The target is an SRPBCC family protein from an Actinomycetes bacterium.

Target sequence: MPSARCQIELKVPADKAWAYAADPSRLPRWWPAVERVDRTNDESYTRWVMSPRGRAVPMAFRLAELEAGHKVIWQQDLAGTAFARSVRSSQETIEVVPSAGGSTVDISIKRRLKGTARLGSILVHRGQRRELSAAAENLKANLDG

Starting binder: MDDDDDYDFDDPEVRRRAERQRRELYDQYRRALRSETLEELAVLAANGNPEVAARYLEDVDSADDILDDFLYLVFGVPPPDR

This is the structural model for those sequences.
């Protein structure tokens, strides 16, 4: 089962990093390929992701865990989507802690594949690492730049 | 099983395995997804949004676009050059 994570050291205090990184409405500014976010309520949002072939595709998320100021886990809603045939679960976690230089942000994606899709584990891991690395670079540029 | 493997994507063997996986997945899904499932795949590639699904189905060549986007959304596979 593939997972990916990335850790970012920021100069801003943890509460500022949290307010930015944990707010789904900010994703278009730092998460790659996210065109816009529709927030339905405090426990759910939809991100619209630009596909390689030029379509904006909705991906829905629900809140799985929240430790205000410190940690949030968003569970992807897979029902009725392309993911349901190949993915058992997909979660994204953002954690923020104070550090000597400001703050540390830890971003991770945990995706459990099912059936024959499990043969694609290297591809999923590679894609998620590229996605997280791009997001981390953008987050640092936006907050520390 | 918890997969925390840290693949070295500069390693030629890891790159070769990834390319083999990509090719096998494309072949497998292309064979499994006939014209009858094309409409279902369009809905799935659109993540259940009917307006986006209709956009996939407007184009004569949309079958490859649907498959490309499906594999990208699920596996992070960039589409091949066409």
């Amino acid at each position: 089962m593939p997972s990916a994570r990335c850790q970012i050291e920021l100069k801003v205090p943890a509460d500022k990093a949290w307010a930015y990184a944990a707010d789904p409405s900010r994703l278009p500014r730092w998460w790659p390929a996210v065109e816009r976010v529709d927030r339905t309520n405090d426990e759910s949002y939809t991100r619209w992701v630009m596909s390689p072939r030029g379509r904006a595709v909705p991906m829905a998320f629900r809140l799985a865990e929240l430790e205000a100021g410190h940690k949030v886990i968003w569970q992807q809603d897979l029902a009725g989507t392309a993911f349901a045939r190949s993915v058992r679960s997909s979660q994204e976690t953002i954690e923020v802690v104070p550090s000597a230089g400001g703050s540390t942000v830890d971003i991770s994606i945990k995706r459990r594949l099912k059936g024959t899709a499990r043969l694609g584990s290297i591809l999923v891991h590679r894609g998620q690492r590229r996605e997280l690395s791009a997001a981390a670079e953008n987050l640092k540029a936006n907050l520390d730049g | 099983m918890d997969d925390d493997d840290d693949y070295d994507f500069d390693d030629p063997e890891v790159r070769r395995r990834a390319e083999r996986q990509r090719r096998e997945l494309y072949d497998q899904y292309r064979r499994a997804l006939r014209s009858e499932t094309l409409e279902e795949l369009a809905v799935l590639a659109a993540n259940g949004n009917p307006e986006v699904a209709a956009r996939y189905l407007e184009d004569v060549d949309s079958a490859d676009d649907i498959l490309d986007d499906f594999l990208y959304l699920v596996f992070g596979v960039p589409p091949p050059d066409r």

All structures and binding changes here were computed, not measured, and reflect how a structure prediction model judged each variant's interface.

The first variant made two swaps in the binder's helix 2, E40L and A46N, and computed binding went down. E40 had no steady partner, and A46 only grazed target V57 and P58. The variant could not be placed reliably, and those sparse contacts did not explain the loss. The starting design remained the incumbent.

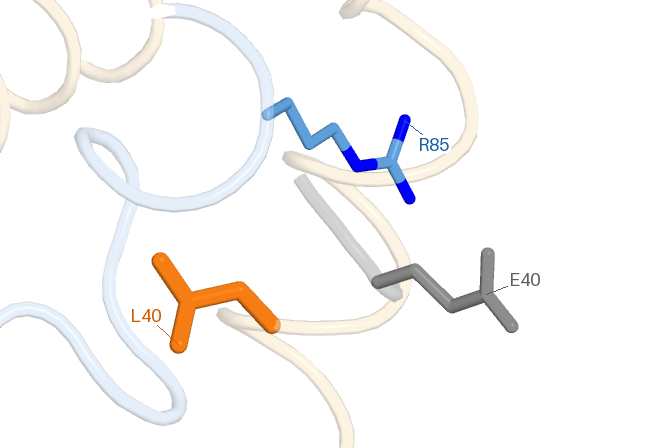
E40L overlaid on the earlier pose near target R85, with the old side chain gray, the new one orange and the target blue. Throughout, dashed lines are the polar contacts of just the one model drawn; the text counts only contacts that most of the models share.

V52F in helix 3 and D69Q in helix 4 were together predicted to impair binding. V52 had rested against target W48, while D69 had hydrogen-bonded to target S51 and the backbone of R53. No dependable pose emerged. Phenylalanine may have crowded the tryptophan, or neutral glutamine may have held those bonds less well.

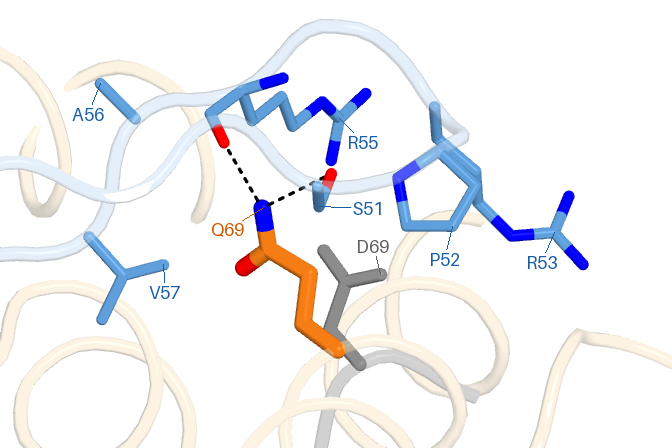
D69Q beside target S51, R53 and R55.

With F9E in the N-terminal loop and Y72M in helix 4, predicted affinity fell. F9 had lain against target I122, H125, R126 and R129, and Y72 against target P52. The new contacts were uncertain, but both rings were gone, and glutamate probably made a poor cover for I122 despite the nearby arginines.

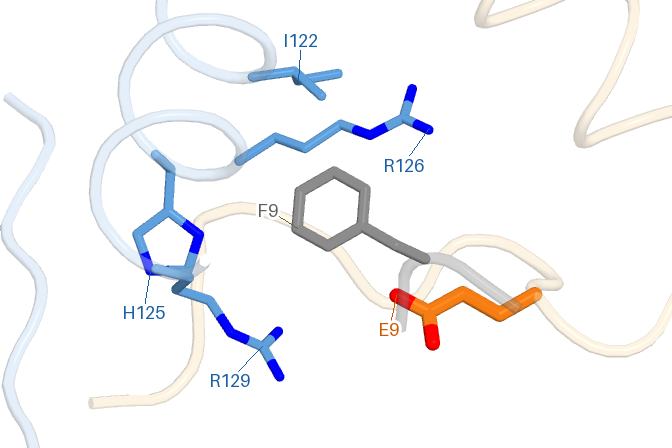
F9E overlaid on the earlier pose, with target I122, H125, R126 and R129.

The loop swaps D4Y and G48A, made with Y56K in helix 3, were predicted to be harmful. D4 had hydrogen-bonded to target S3, G48 had brushed target G80, and Y56 had leaned on target R55. The pose was unresolved, though a lysine beside that arginine could have been repelled.

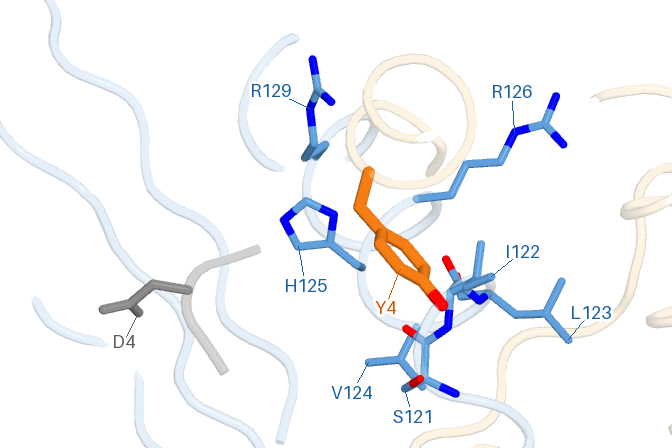
D4Y overlaid on the earlier pose near target H125, R126 and R129.

L44M in helix 2 and R55H in helix 3 were predicted to be harmless but brought no gain, so the incumbent stayed. Methionine kept the leucine's contact with target R85 but lost its packing and backbone hydrogen bond with target A82. Binder H55 made fuller contact with the target's own R55, perhaps offsetting that loss.

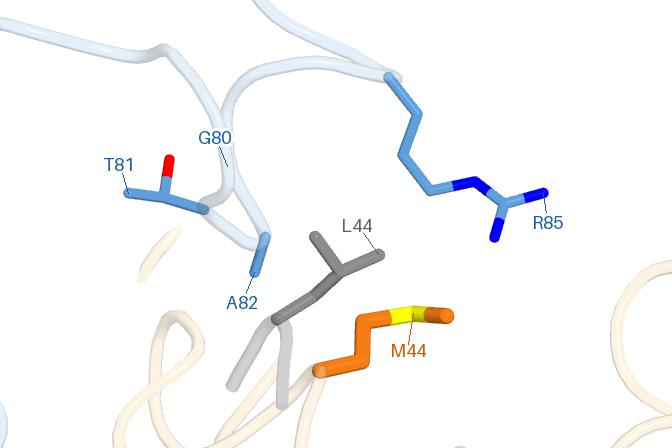
L44M beside target A82 and R85.

Computed binding went down with D2E near the N-terminus and E40W in helix 2. D2 had only skimmed target M1 and K110, and the variant had no trustworthy placement. Both hydrophobic replacements of binder E40 had now accompanied losses, but neither was tested alone, and the contacts offered no explanation.

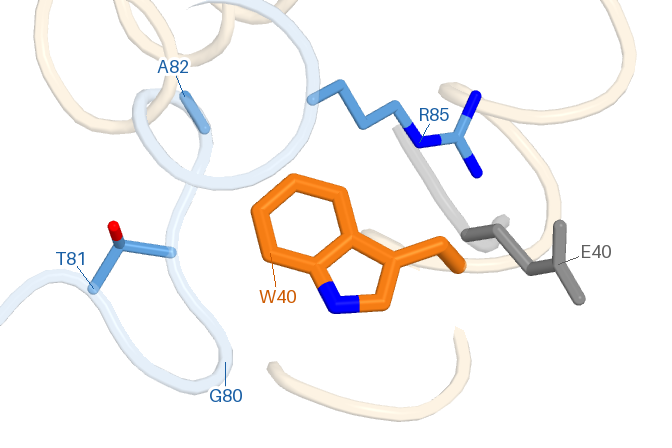
E40W overlaid on the earlier pose near target T81, A82 and R85.

Pairing Y29E in helix 1 with R55L in helix 3 lowered predicted affinity. Y29 had hydrogen-bonded to target S86, whereas binder R55 had hardly reached the target. That made position 29 the likelier cause, although the new geometry was too uncertain to confirm it.

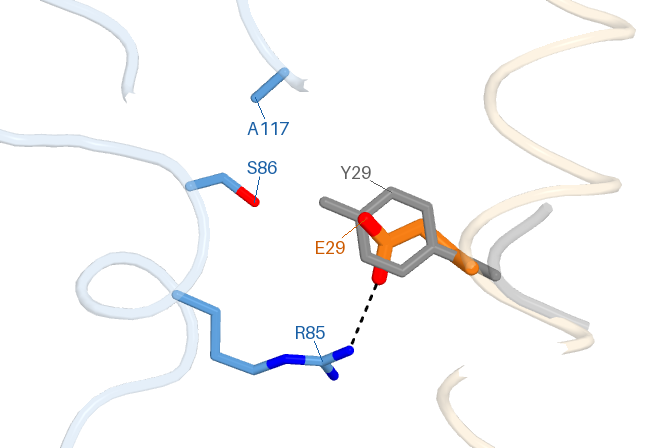
Y29E near target R85, S86 and A117.

L33F in helix 1, with Y72H and L73V in helix 4, raised predicted affinity, and this variant became the incumbent. Where L33 had merely grazed target R85, the larger F33 ring lay against both A82 and R85. H72 kept the contact with target P52, and the shorter V73 met target V49 and V57 instead of V57 and F83.

The binder also shifted. Its Q28 gained a hydrogen bond to the backbone of target A117, its A32 backbone bonded to target R85, and its R82 moved away from the like charge of target R53. Some packing on target H125 and G120 was lost. Better coverage around R85 plausibly helped, but no single swap could be credited.

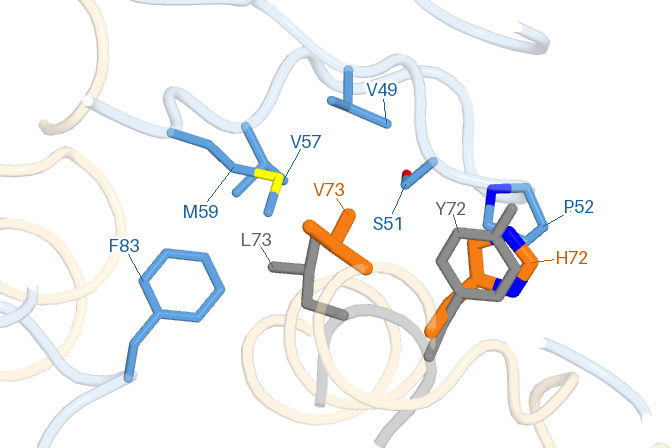
L73V and Y72H among target V49, P52, V57 and F83.

Two loop swaps, F9Y and D59S, were predicted to impair binding relative to the new incumbent. F9 had nestled among target I122, L123 and R126, and D59 had lightly touched target R55. With no reliable pose, a poorly accommodated hydroxyl and a lost charge attraction both remained possible causes.

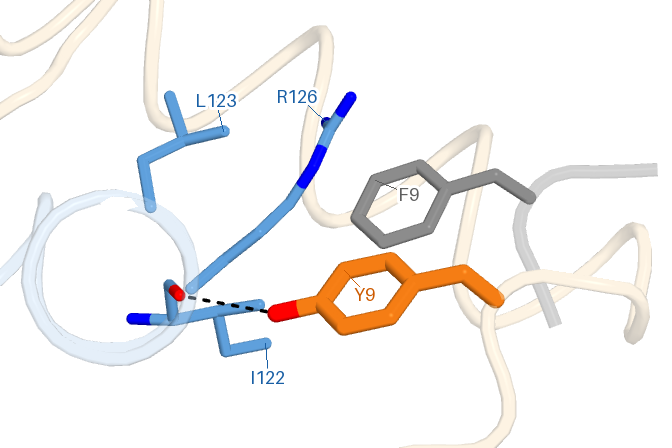
F9Y beside target I122, L123 and R126.

When F9Y was paired with F70I in helix 4, computed binding went down sharply. F70 had covered target A82 and F83, a nonpolar patch that a shorter, branched isoleucine might not reach. The steeper fall than with F9Y and D59S pointed toward position 70, though the variant's contacts could not be established.

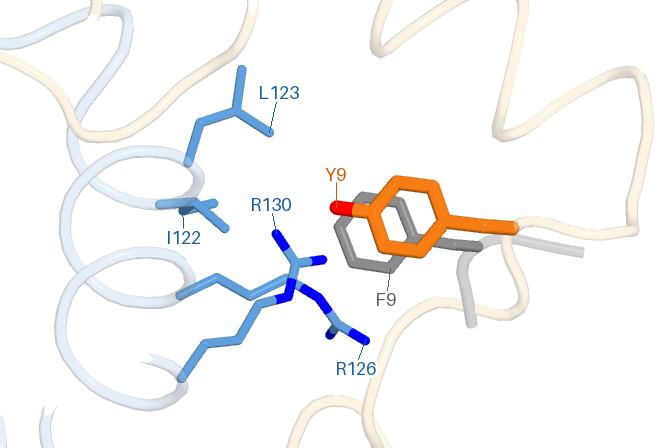
F9Y with target I122, L123, R126 and R130.

Y29D in helix 1, N47S in a loop and V73I in helix 4 were predicted to be very harmful. Y29 had rested on target S86, N47 had hydrogen-bonded to the backbone of target P58, and V73 had fitted against target V49 and V57. The pose became uncertain. Shorter side chains may have lost their partners, or isoleucine may have overfilled the valine's space.

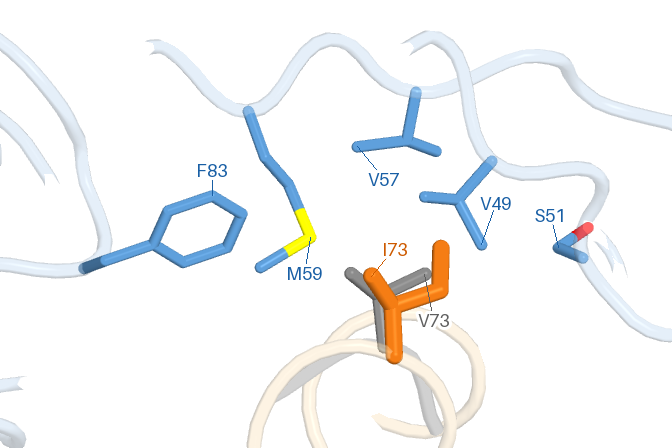
V73I among target V49, V57 and F83.

Predicted affinity fell with A32M, A46I and F70W, in helices 1, 2 and 4. M32 only brushed target R85, to which the A32 backbone had hydrogen-bonded. I46 gained packing on target P58, and W70 covered target V57 and F83 instead of A82 and F83. Despite new packing elsewhere, binder F33 and E36 both lost hold of R85, and binder N47 lost its bond to P58. The added bulk seemed to cost more than it supplied.

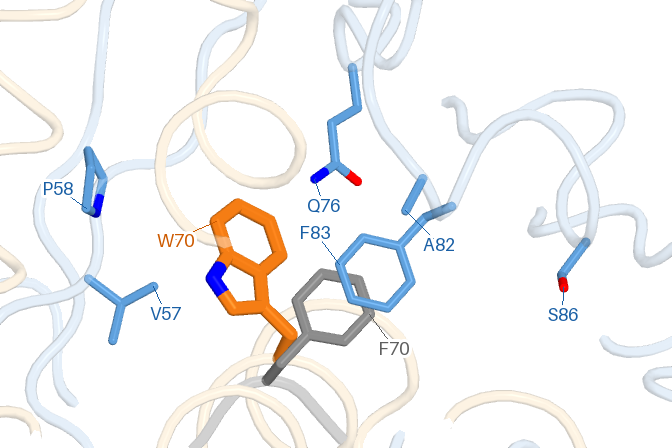
F70W among target V57, A82 and F83.

Y29W, A46D and D69E, again in helices 1, 2 and 4, lowered computed binding. Y29 had contacted target S86, and A46 had skimmed target P58. D69 had combined a hydrogen bond to target S51 with a salt bridge to target R55. Glutamate kept the charge but may have been too long, although no firm pose was available to show it.

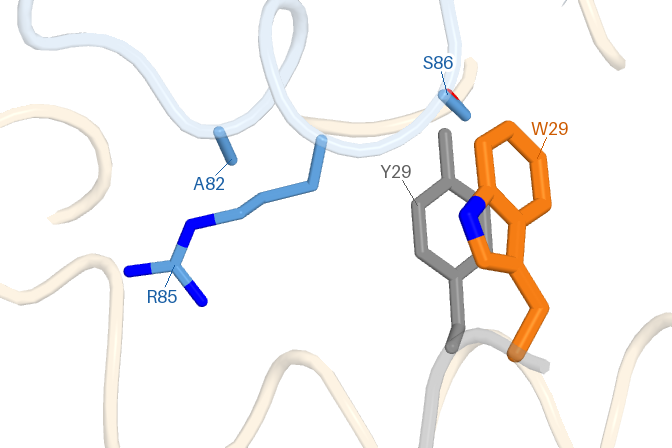
Y29W overlaid on the earlier pose near target A82, R85 and S86.

The loop swaps Y7F and E36Q, with L44I in helix 2, made predicted affinity fall steeply. Y7 had touched target I122, L44 had sat on target A82, and E36 had formed a salt bridge with target R85. The new arrangement was unclear, but glutamine could not supply that charge pairing, a plausible cost of an otherwise conservative set.

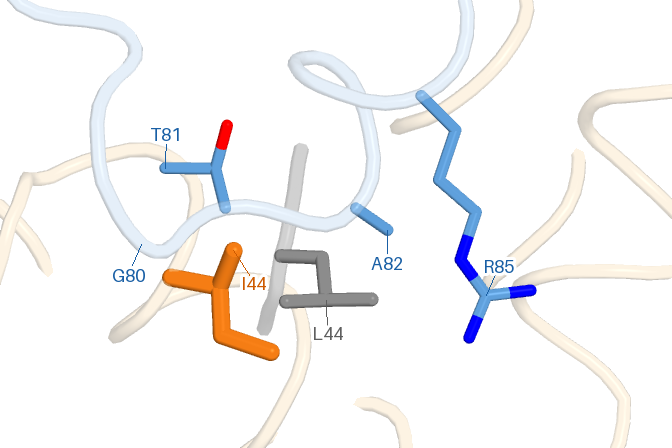
L44I near target T81, A82 and R85.

Y7R in the N-terminal loop, R17Y in helix 1 and D69T in helix 4 were predicted to impair binding severely. Y7 and, marginally, R17 had contacted target I122. The binder found no convincing placement. Threonine could not retain D69's salt bridge to target R55, and arginine may have suited I122 less well than a ring.

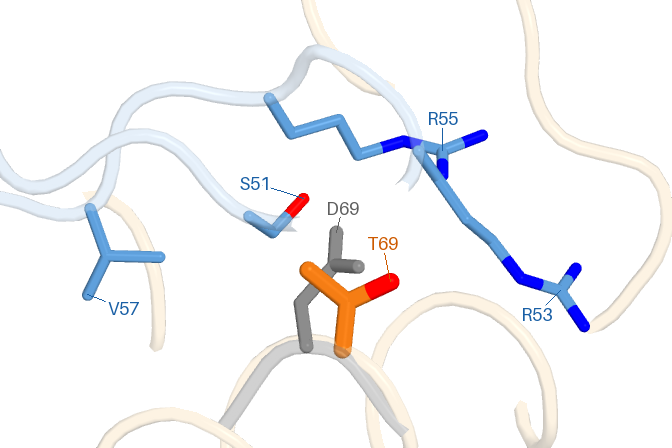
D69T beside target S51, R53 and R55.

A45V in helix 2 and V74I in helix 4 were predicted to be helpful, and both were carried forward. V45 settled against target V57, which alanine had scarcely reached. I74 kept target F83 and extended to V87. These small nonpolar additions apparently filled spare room, outweighing the loss of binder Q28's hydrogen bond to target A117, though their separate effects were unknown.

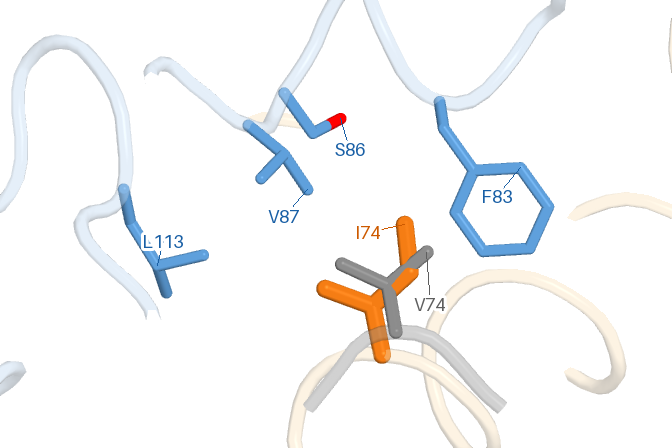
V74I among target F83, V87 and L113.

Computed binding dropped sharply with D4L and P78K, in the binder's terminal loops. D4 had only fringed target H125 and R129, P78 had no steady partner, and the variant's pose was unreliable. A less negative binder might have suited this arginine-rich surface poorly, but the contacts did not explain so large a loss.

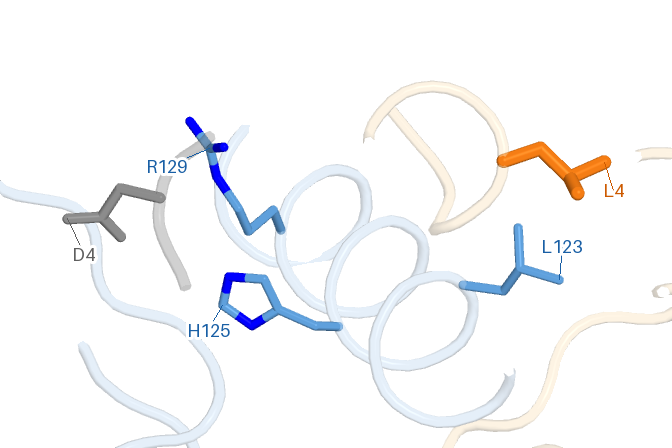
D4L overlaid on the earlier pose near target H125 and R129.

L25H and F33Y in helix 1, with I66K in helix 4, were predicted to be strongly harmful. L25 had pressed against target V124, F33 had covered target A82 and R85, and I66 had lain just within reach of target R55. No clear pose resulted. Polar groups on nonpolar contacts, or lysine near arginine, could each have contributed.

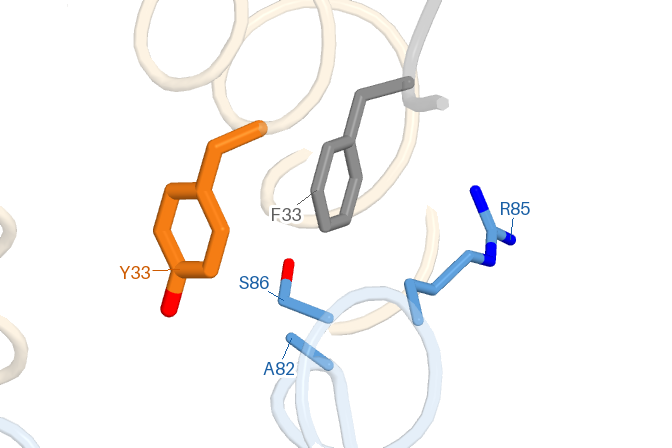
F33Y overlaid on the earlier pose beside target A82, R85 and S86.

R22I and Y29N, both in helix 1, were predicted to improve binding and were kept. I22 made a hydrophobic contact with target L123, which arginine had only grazed. In the incumbent, Y29 had lain against target S86 and K114 and hydrogen-bonded to K114 and T116. The smaller N29 traded these for a hydrogen bond to S86. Binder F9, R17 and Q21 also gained packing on target I122, suggesting that the pair let this region seat better.

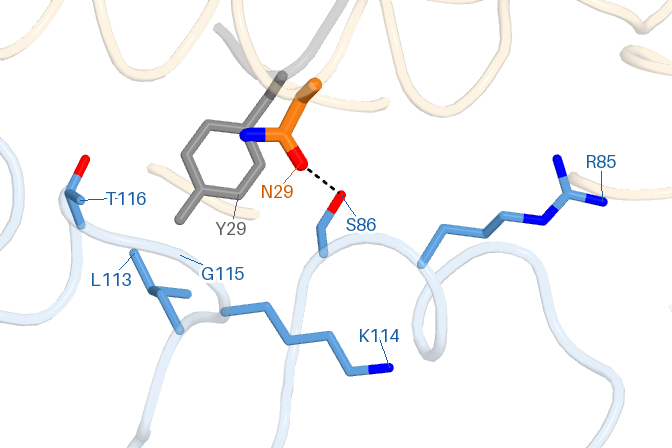
Y29N near target S86, K114 and T116.

That variant was the best overall, with predicted binding far above that of the start. It carried R22I, Y29N, L33F, A45V, Y72H, L73V and V74I.

Final binder: MDDDDDYDFDDPEVRRRAERQIRELYDQNRRAFRSETLEELAVLVANGNPEVAARYLEDVDSADDILDDFLHVIFGVPPPDR

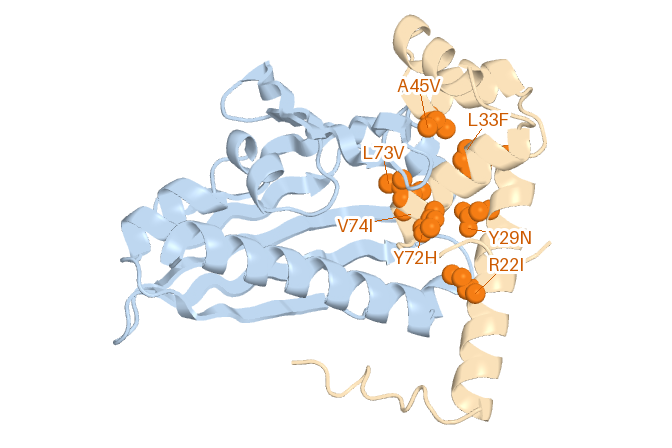
The final complex, with the target pale blue, the binder pale orange and side chains changed from the start as orange spheres.

The predictions favored closely fitted nonpolar side chains over two target patches. Binder F9, I22, L25, F75 and V77 covered the surface formed by target L113, A117 and I122 to V124. Binder F33, L44, V45, F70 and I74 covered target V57, A82, F83 and V87. Modest enlargement at binder positions 33, 45 and 74 accompanied gains, as did a smaller valine at 73.

Around those patches, the predictions favored acids facing arginines: binder E36 against target R85, and binder D65 and D69 against target R53 and R55, with D69 also bonding to target S51. At binder position 29, asparagine hydrogen-bonding to target S86 was part of a gain, while glutamate, aspartate and tryptophan appeared only in losses.

The changes to avoid, by these predictions, were replacing binder D69 or F70, neutralizing E36, adding polarity at 9, 25 or 33, adding bulk at 32 or 46, and putting lysine near target R55. Every variant combined swaps, so each of these single-position preferences remained an inference.